Client: Which surface of the target does this antibody Fv cover? The target is an AlpA family transcriptional regulator from Pseudomonadota.

Target sequence: MQSQPVTLIRRVELQRRVGLSKSAIYDRLDPKSTRHDPSFPRPVSLGGGRAVGFLEHEVDAYIAALVEASRAAA

Starting design: VH: QVKLVQSGAEVKKPGASVKVSCKASGYSLKNASFAWVRQAPGQGLEWIGEIFYKEGAANYAQKFQGRATMTADTSTSTVYMELSSLRSEDTAVYYCARYYKANKKQEVWGQGTTVTVSS VL: DIQMTQSPSSLSASVGDRVTITCQASQDVMIWLNWYQQKPGKAPKLLIYYATKLQSGVPSRFSGSGSGTDYTFTISSLQPEDIATYYCQQRFFSRWTFGGGTKVEIK

In silico complex, binder last:
Amino acid sequence: MQSQPVTLIRRVELQRRVGLSKSAIYDRLDPKSTRHDPSFPRPVSLGGGRAVGFLEHEVDAYIAALVEASRAAA
Amino acid sequence: QVKLVQSGAEVKKPGASVKVSCKASGYSLKNASFAWVRQAPGQGLEWIGEIFYKEGAANYAQKFQGRATMTADTSTSTVYMELSSLRSEDTAVYYCARYYKANKKQEVWGQGTTVTVSS
Amino acid sequence: DIQMTQSPSSLSASVGDRVTITCQASQDVMIWLNWYQQKPGKAPKLLIYYATKLQSGVPSRFSGSGSGTDYTFTISSLQPEDIATYYCQQRFFSRWTFGGGTKVEIK
Repeated sequence: MQSQPVTLIRRVELQRRVGLSKSAIYDRLDPKSTRHDPSFPRPVSLGGGRAVGFLEHEVDAYIAALVEASRAAA
Repeated sequence: QVKLVQSGAEVKKPGASVKVSCKASGYSLKNASFAWVRQAPGQGLEWIGEIFYKEGAANYAQKFQGRATMTADTSTSTVYMELSSLRSEDTAVYYCARYYKANKKQEVWGQGTTVTVSS
Repeated sequence: DIQMTQSPSSLSASVGDRVTITCQASQDVMIWLNWYQQKPGKAPKLLIYYATKLQSGVPSRFSGSGSGTDYTFTISSLQPEDIATYYCQQRFFSRWTFGGGTKVEIK
């Protein structure tokens, strides 16, 4: 049985961890962008405002996948 | 073609738990994700959560956080959804669906599993 | 979590009619918007993904449009086999949400 604590990080911390600007993050989320990445972590709405967070375990998985892909290409 | 075969119908008492299985046959599931969606009689579709097959990590709808548990058994190509502390409102058909984040196409649904919770 | 408001909840139309269903998200879903068809006793069937893209094998009378928070699903010429309930769904946010559904019937 897996009970999963949910930890959210804000966009600024996501930017720091993946090394991307705000616009680069949204390019990765936008299906019309040439830089679209369907695997990029998707936001979680933080209530009635426009504030969003990102699930830390999704961010960690994404980074792990980038490392794996980099090693396969080498 | 990939097929998803779900476990059979269940009848449960309030307070019990139910564990529904979803077995995938076919190709590699390396980057697959599975969603669980339920539908109470006469009602709309309700997302329960998703599980990333390889990693075993799951995201749950807020309503099901703490009650639903999703797991994957890569040795049998099977994912599971367990729902605890059942109530009559949990009576529904439970569907699994497999999809891939990176592709825009093949989404496959299981046949559904009827769970009836009655006293 | 975001809300998906689907309108109308039901409709009745004649064969050959143009049918339009709308879906409004409480926040921008950046065209991560699906449309599903569900017939009684069956699993939902994906018709449209990314707001406008037809899934393989889906007839061209079905179409989708929209952006931001406002999306539209259209059946250009309603056929008897199109009697079903239709749902929109957003996948932009990590926690998916479905619209309440639109039951389509023939007059």

Consultant: It covers a patch of loops and neighbouring helices, running from the target's Y26 through P31, the R42 to S45 stretch, and on to L55 and E58. The structures are computed, and each verdict reflects a prediction about the interface, with no affinity measured. Numbering is sequential along each chain. Binder residues are marked heavy or light; unmarked ones are the target's.

Client: What does light S94→T do? That CDR-L3 serine hydrogen-bonds to E58, and its backbone pairs with that of P43.

Consultant: The variant ranks about level with the start, which remains the working design. Threonine keeps the P43 pairing, hydrogen-bonds to the R42 backbone and rests against L55. The E58 bond goes, as does a salt bridge from heavy E50 to R42, so gains and losses may cancel.

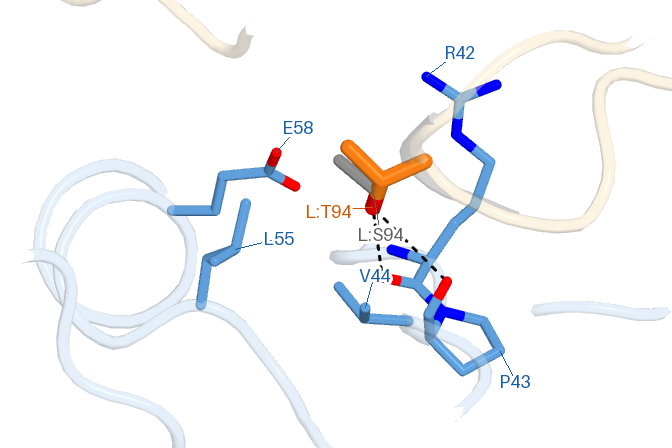
Light S94→T near the target's R42, P43, L55 and E58, with the old side chain gray, the new one orange and target residues blue. Each close-up shows one of several predicted models, with close polar atoms joined by dashes; the discussion ignores those that don't recur across predictions.

Client: And light S94→Y, replacing that same serine beside P43 and E58?

Consultant: It ranks worse, so serine stays. The prediction cannot settle on a binding arrangement, leaving no contacts to trust. A large ring may be hard to fit where the two backbones run so close.

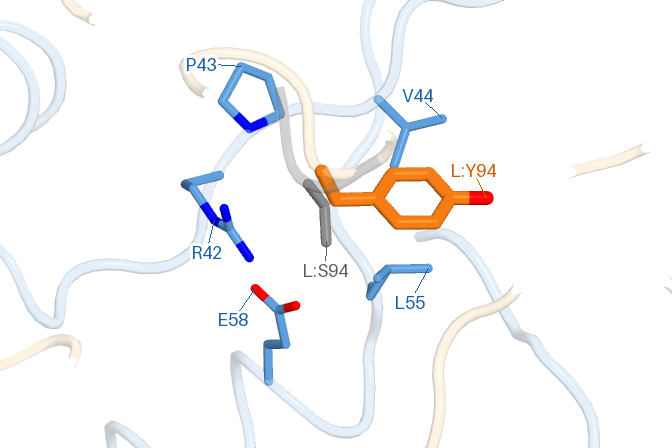
Light S94→Y with the target's R42, P43, V44, L55 and E58.

Client: Light F92, in the same loop, lies against L29 and P43. How does light F92→V fare?

Consultant: Far worse, and the Fv is no longer placed reliably. Valine is hydrophobic too, but probably too short to span those two residues as the ring does. Phenylalanine stays.

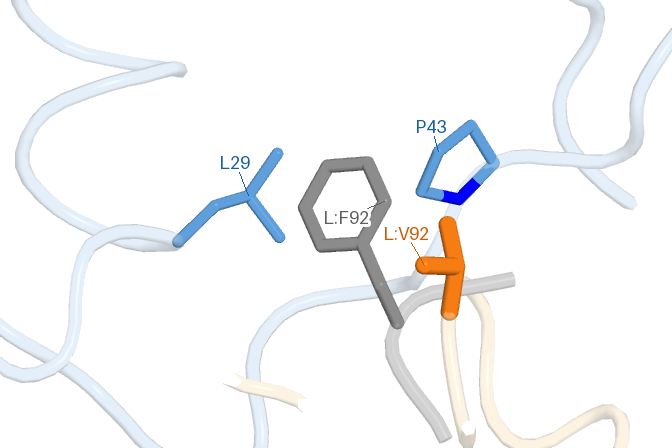
Light F92→V, overlaid on the earlier design's pose, with the target's L29 and P43.

Client: Heavy E50 in CDR-H2 forms a salt bridge with R42 but sits near the like-charged E58. What about heavy E50→T?

Consultant: That ranks far worse and is dropped. No dependable pose emerges. Losing an acid near R42 could matter, yet the bridge vanished harmlessly with light S94→T, so it cannot be the whole explanation.

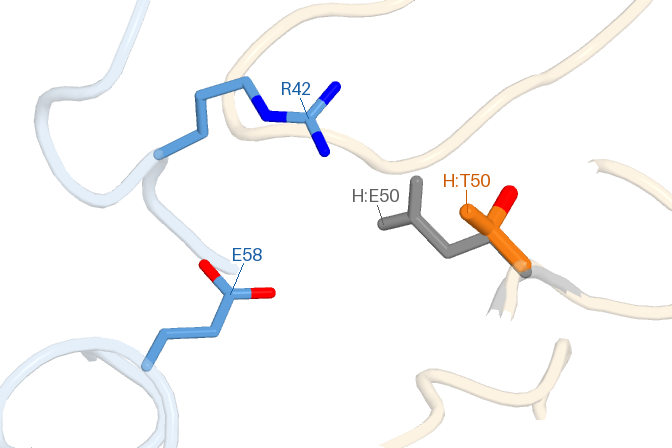
Heavy E50→T, overlaid on the earlier design's pose, with the target's R42 and E58.

Client: Heavy K101 in CDR-H3 touches S39, with its positive charge close to R42. What happens with heavy K101→D?

Consultant: The ranking falls a long way, so lysine is retained. The variant's placement is uncertain. An acid might seem to suit R42, but aspartate is much shorter and may add unwelcome negative charge around E58.

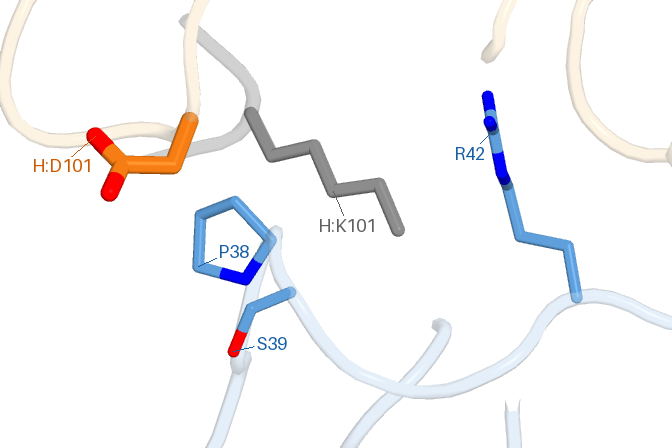
Heavy K101→D with the target's P38, S39 and R42.

Client: Heavy F52 in CDR-H2 leans on E58. How does heavy F52→L compare?

Consultant: It ranks better and becomes the working design. Leucine contacts H57 instead, and the bridge from heavy E50 to R42 disappears. Perhaps the smaller side chain fits this helix more comfortably than a ring pressed against a glutamate.

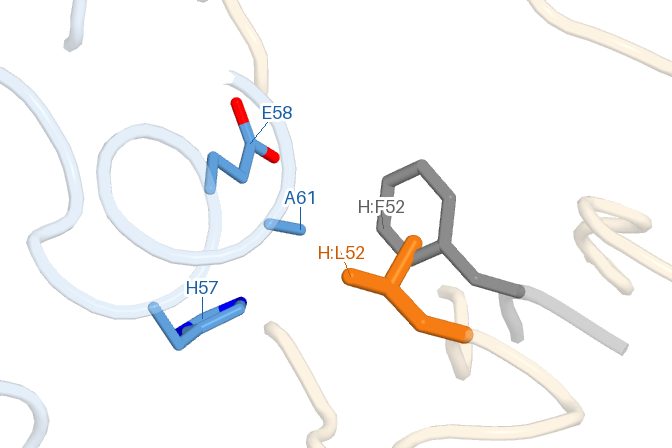
Heavy F52→L with the target's H57, E58 and A61.

Client: Light Y50 in CDR-L2 sits against P31 and H36. What does light Y50→V give?

Consultant: A far worse ranking, so tyrosine stays. Valine still touches P31 but loses H36. A new salt bridge from heavy K101 to E58 and a hydrogen bond from light Q27 to the G49 backbone do not compensate. The broad ring probably covers the proline's loop better.

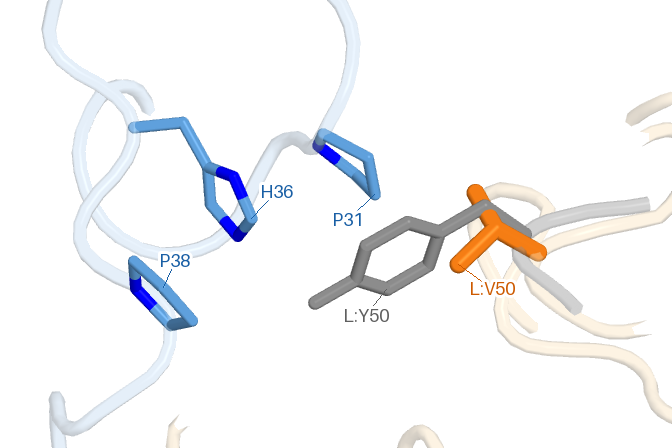
Light Y50→V with the target's P31, H36 and P38.

Client: In the working design, light S94 bonds to E58 and the backbones of R42 and P43. What about light S94→H?

Consultant: This variant ranks worse and is set aside. Histidine keeps the P43 and E58 bonds and presses on V44, L55 and E58, but loses the R42 bond. Meanwhile heavy L52 and heavy A57 leave H57, and heavy N59 leaves L55. As with tyrosine, bulk is the likely problem, here seemingly nudging the heavy chain away.

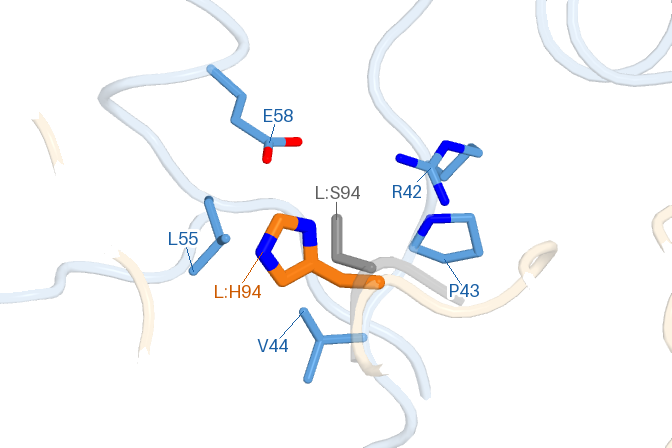
Light S94→H with the target's R42, P43, V44, L55 and E58.

Client: Light W32 in CDR-L1 hydrogen-bonds to the L29 backbone and contacts L29, P31, P38 and R42. How does light W32→Y do?

Consultant: The ranking improves, and tyrosine joins the working design. It gives up P38, keeps the other contacts and adds a hydrogen bond to H36. Heavy K101 also gains a salt bridge with E58. A slimmer ring with a hydroxyl appears well matched to this partly polar site.

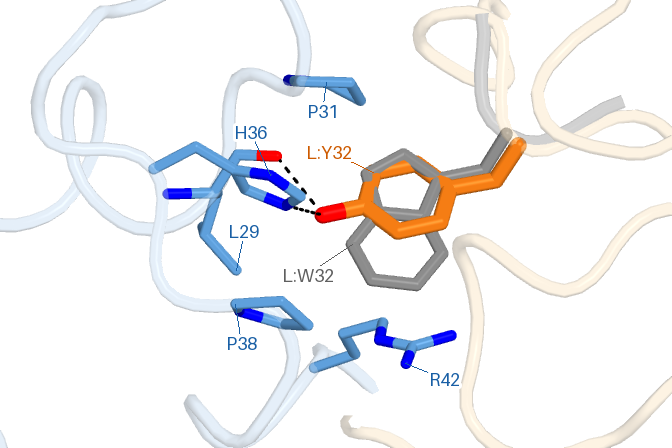
Light W32→Y with the target's L29, P31, H36, P38 and R42.

Client: Heavy A58 in CDR-H2 only grazes V6 and H57. What comes of heavy A58→T?

Consultant: It ranks worse, so alanine remains. Threonine is just as peripheral, while heavy L52 loses its contact with H57. The branched side chain may shift the loop, though its own contacts offer no explanation.

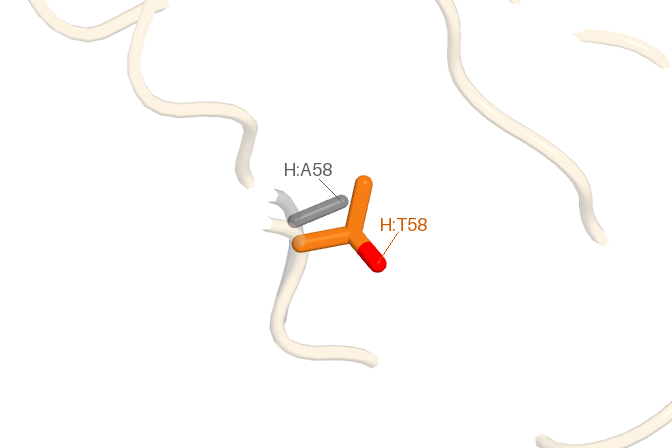
Heavy A58→T, with no target residue near enough to be drawn.

Client: What about light R91→D + light S94→V? The arginine's backbone hydrogen-bonds to R42, and the serine still bonds to R42, P43 and E58.

Consultant: Together they rank better, and both are carried forward. Aspartate keeps the backbone bond and adds a salt bridge with R42. Valine keeps the P43 pairing and nestles against V44 and L55, giving up serine's other bonds. Heavy K101 gains a backbone bond to R42, although heavy K30, L52 and N59 lose their respective contacts with E68, H57 and L55. Complementary charge and compact hydrophobic packing are both plausible reasons, but neither substitution appears alone, so the credit cannot be divided.

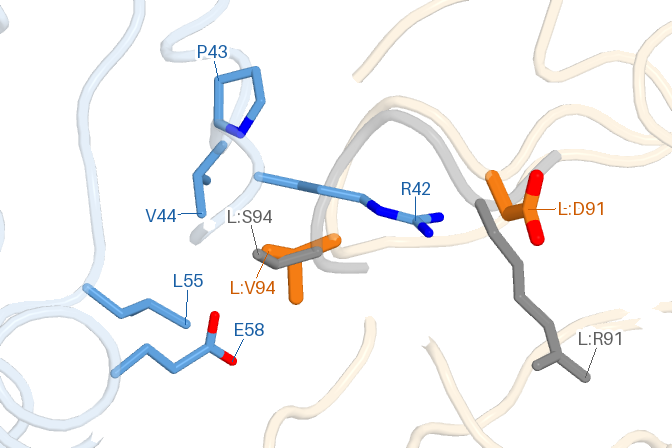
Light R91→D + light S94→V with the target's R42, P43, V44, L55 and E58.

Client: Heavy A102 in CDR-H3 just brushes P38. What does heavy A102→R change?

Consultant: The ranking hardly moves, and alanine is kept. Arginine forms a salt bridge with D37 and a hydrogen bond to S39. However, heavy K101 loses its bonds to R42 and E58 and sits near R42's positive charge, which probably offsets the gain.

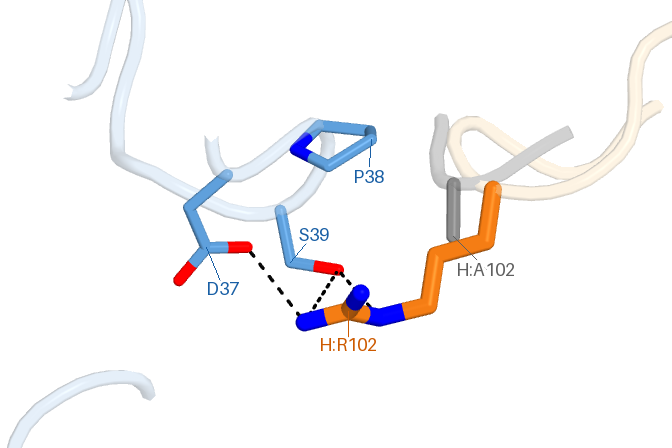
Heavy A102→R with the target's D37, P38 and S39.

Client: And heavy K101→R, given that the lysine pairs with E58 and its backbone bonds to R42?

Consultant: The two rank about equally, leaving the working design unchanged. Arginine preserves the E58 salt bridge but not the R42 bond. Set beside the aspartate result, this suggests that a long, positive side chain is what suits the position.

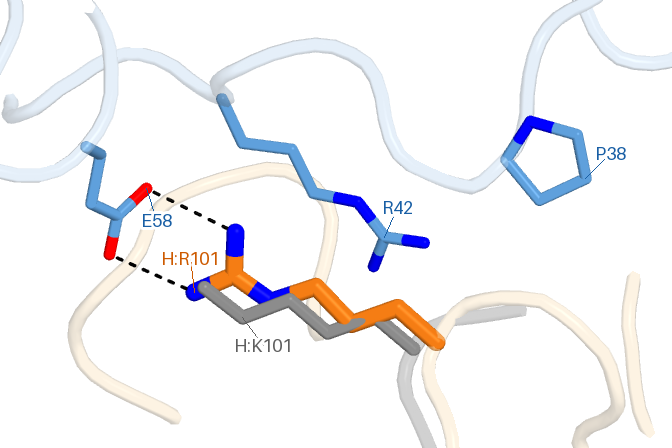
Heavy K101→R with the target's P38, R42 and E58.

Client: How about light Y32→H + light F93→E? The tyrosine contacts L29, P31, H36 and R42, while the phenylalanine lies along P43, V44 and S45.

Consultant: The pair ranks far worse, and neither is adopted. Histidine keeps the L29 backbone bond and touches P31, but loses the rest. Glutamate stays against P43 and hydrogen-bonds to S45, yet leaves V44. The bonds from light Q27 to S45 and heavy K101 to R42 also go. Reduced hydrophobic coverage is a likely cause, though either substitution could be responsible.

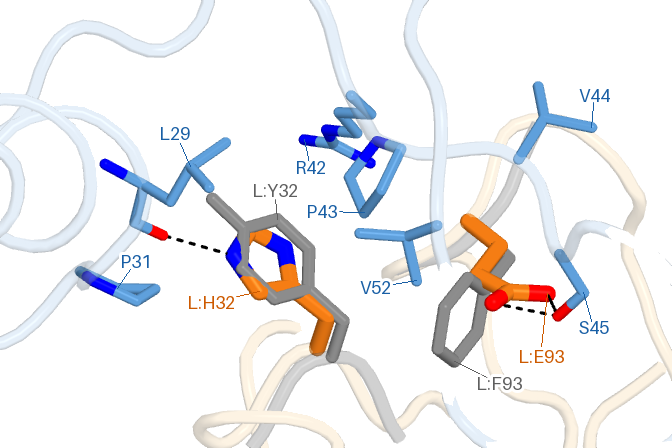
Light Y32→H + light F93→E with the target's L29, P31, R42, P43, V44 and S45.

Client: What does light Y32→I do by itself, replacing that ring among L29, P31, H36 and R42?

Consultant: It ranks worse, so tyrosine holds its place. Isoleucine touches only P31 and makes neither hydrogen bond. Heavy-chain contacts with E68, A61 and L55 appear without making up the difference. Hydrophobicity alone seems insufficient here; reach and a hydrogen-bond donor probably matter too.

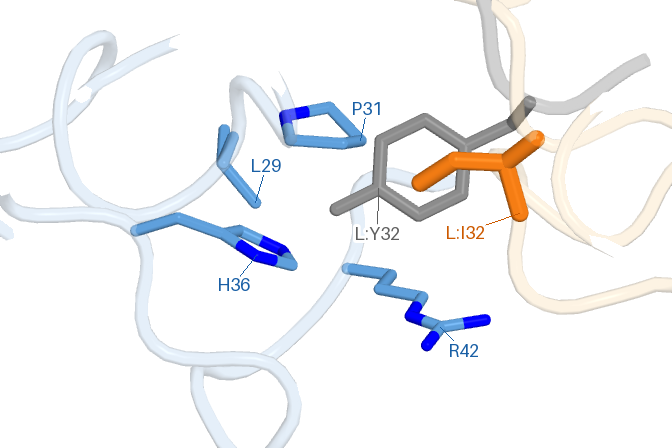
Light Y32→I with the target's L29, P31, H36 and R42.

Client: Which design comes out best overall?

Consultant: The one carrying heavy F52→L + light W32→Y + light R91→D + light S94→V. It ranks far better than the start, and its interface is predicted with confidence.

Its sequence is: VH: QVKLVQSGAEVKKPGASVKVSCKASGYSLKNASFAWVRQAPGQGLEWIGEILYKEGAANYAQKFQGRATMTADTSTSTVYMELSSLRSEDTAVYYCARYYKANKKQEVWGQGTTVTVSS VL: DIQMTQSPSSLSASVGDRVTITCQASQDVMIYLNWYQQKPGKAPKLLIYYATKLQSGVPSRFSGSGSGTDYTFTISSLQPEDIATYYCQQDFFVRWTFGGGTKVEIK

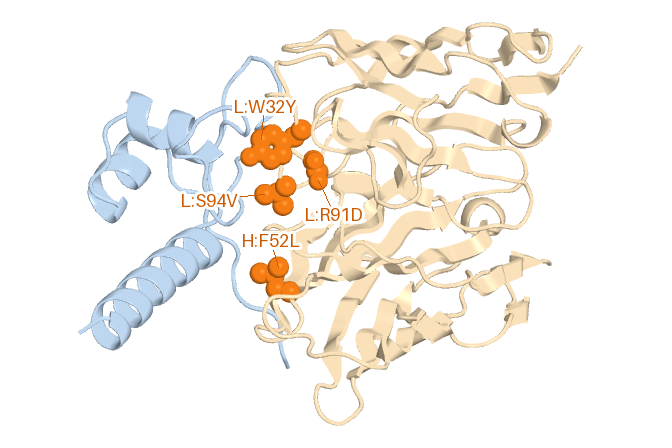
The whole final complex, with the target pale blue, the binder pale orange and side chains that differ from the start as orange spheres.

Client: So what does this target want from a binder?

Consultant: The predictions favor an interface carried mainly by the light chain. Around L29, P31 and P43, they favor aromatic rings: tyrosine at light 32, which also hydrogen-bonds, tyrosine at light 50 and phenylalanine at light 92. Phenylalanine at light 93 covers P43 to S45, though it is never varied alone. Aspartate at light 91, facing R42, and valine at light 94, against V44 and L55, are favored as a pair.

On the heavy chain, they favor a long positive side chain at 101 to meet E58, leucine over phenylalanine at 52, and keeping glutamate at 50 and alanine at 58. They argue against rings at light 94, an acid at heavy 101, and small aliphatic replacements for the rings at light 32, 50 and 92.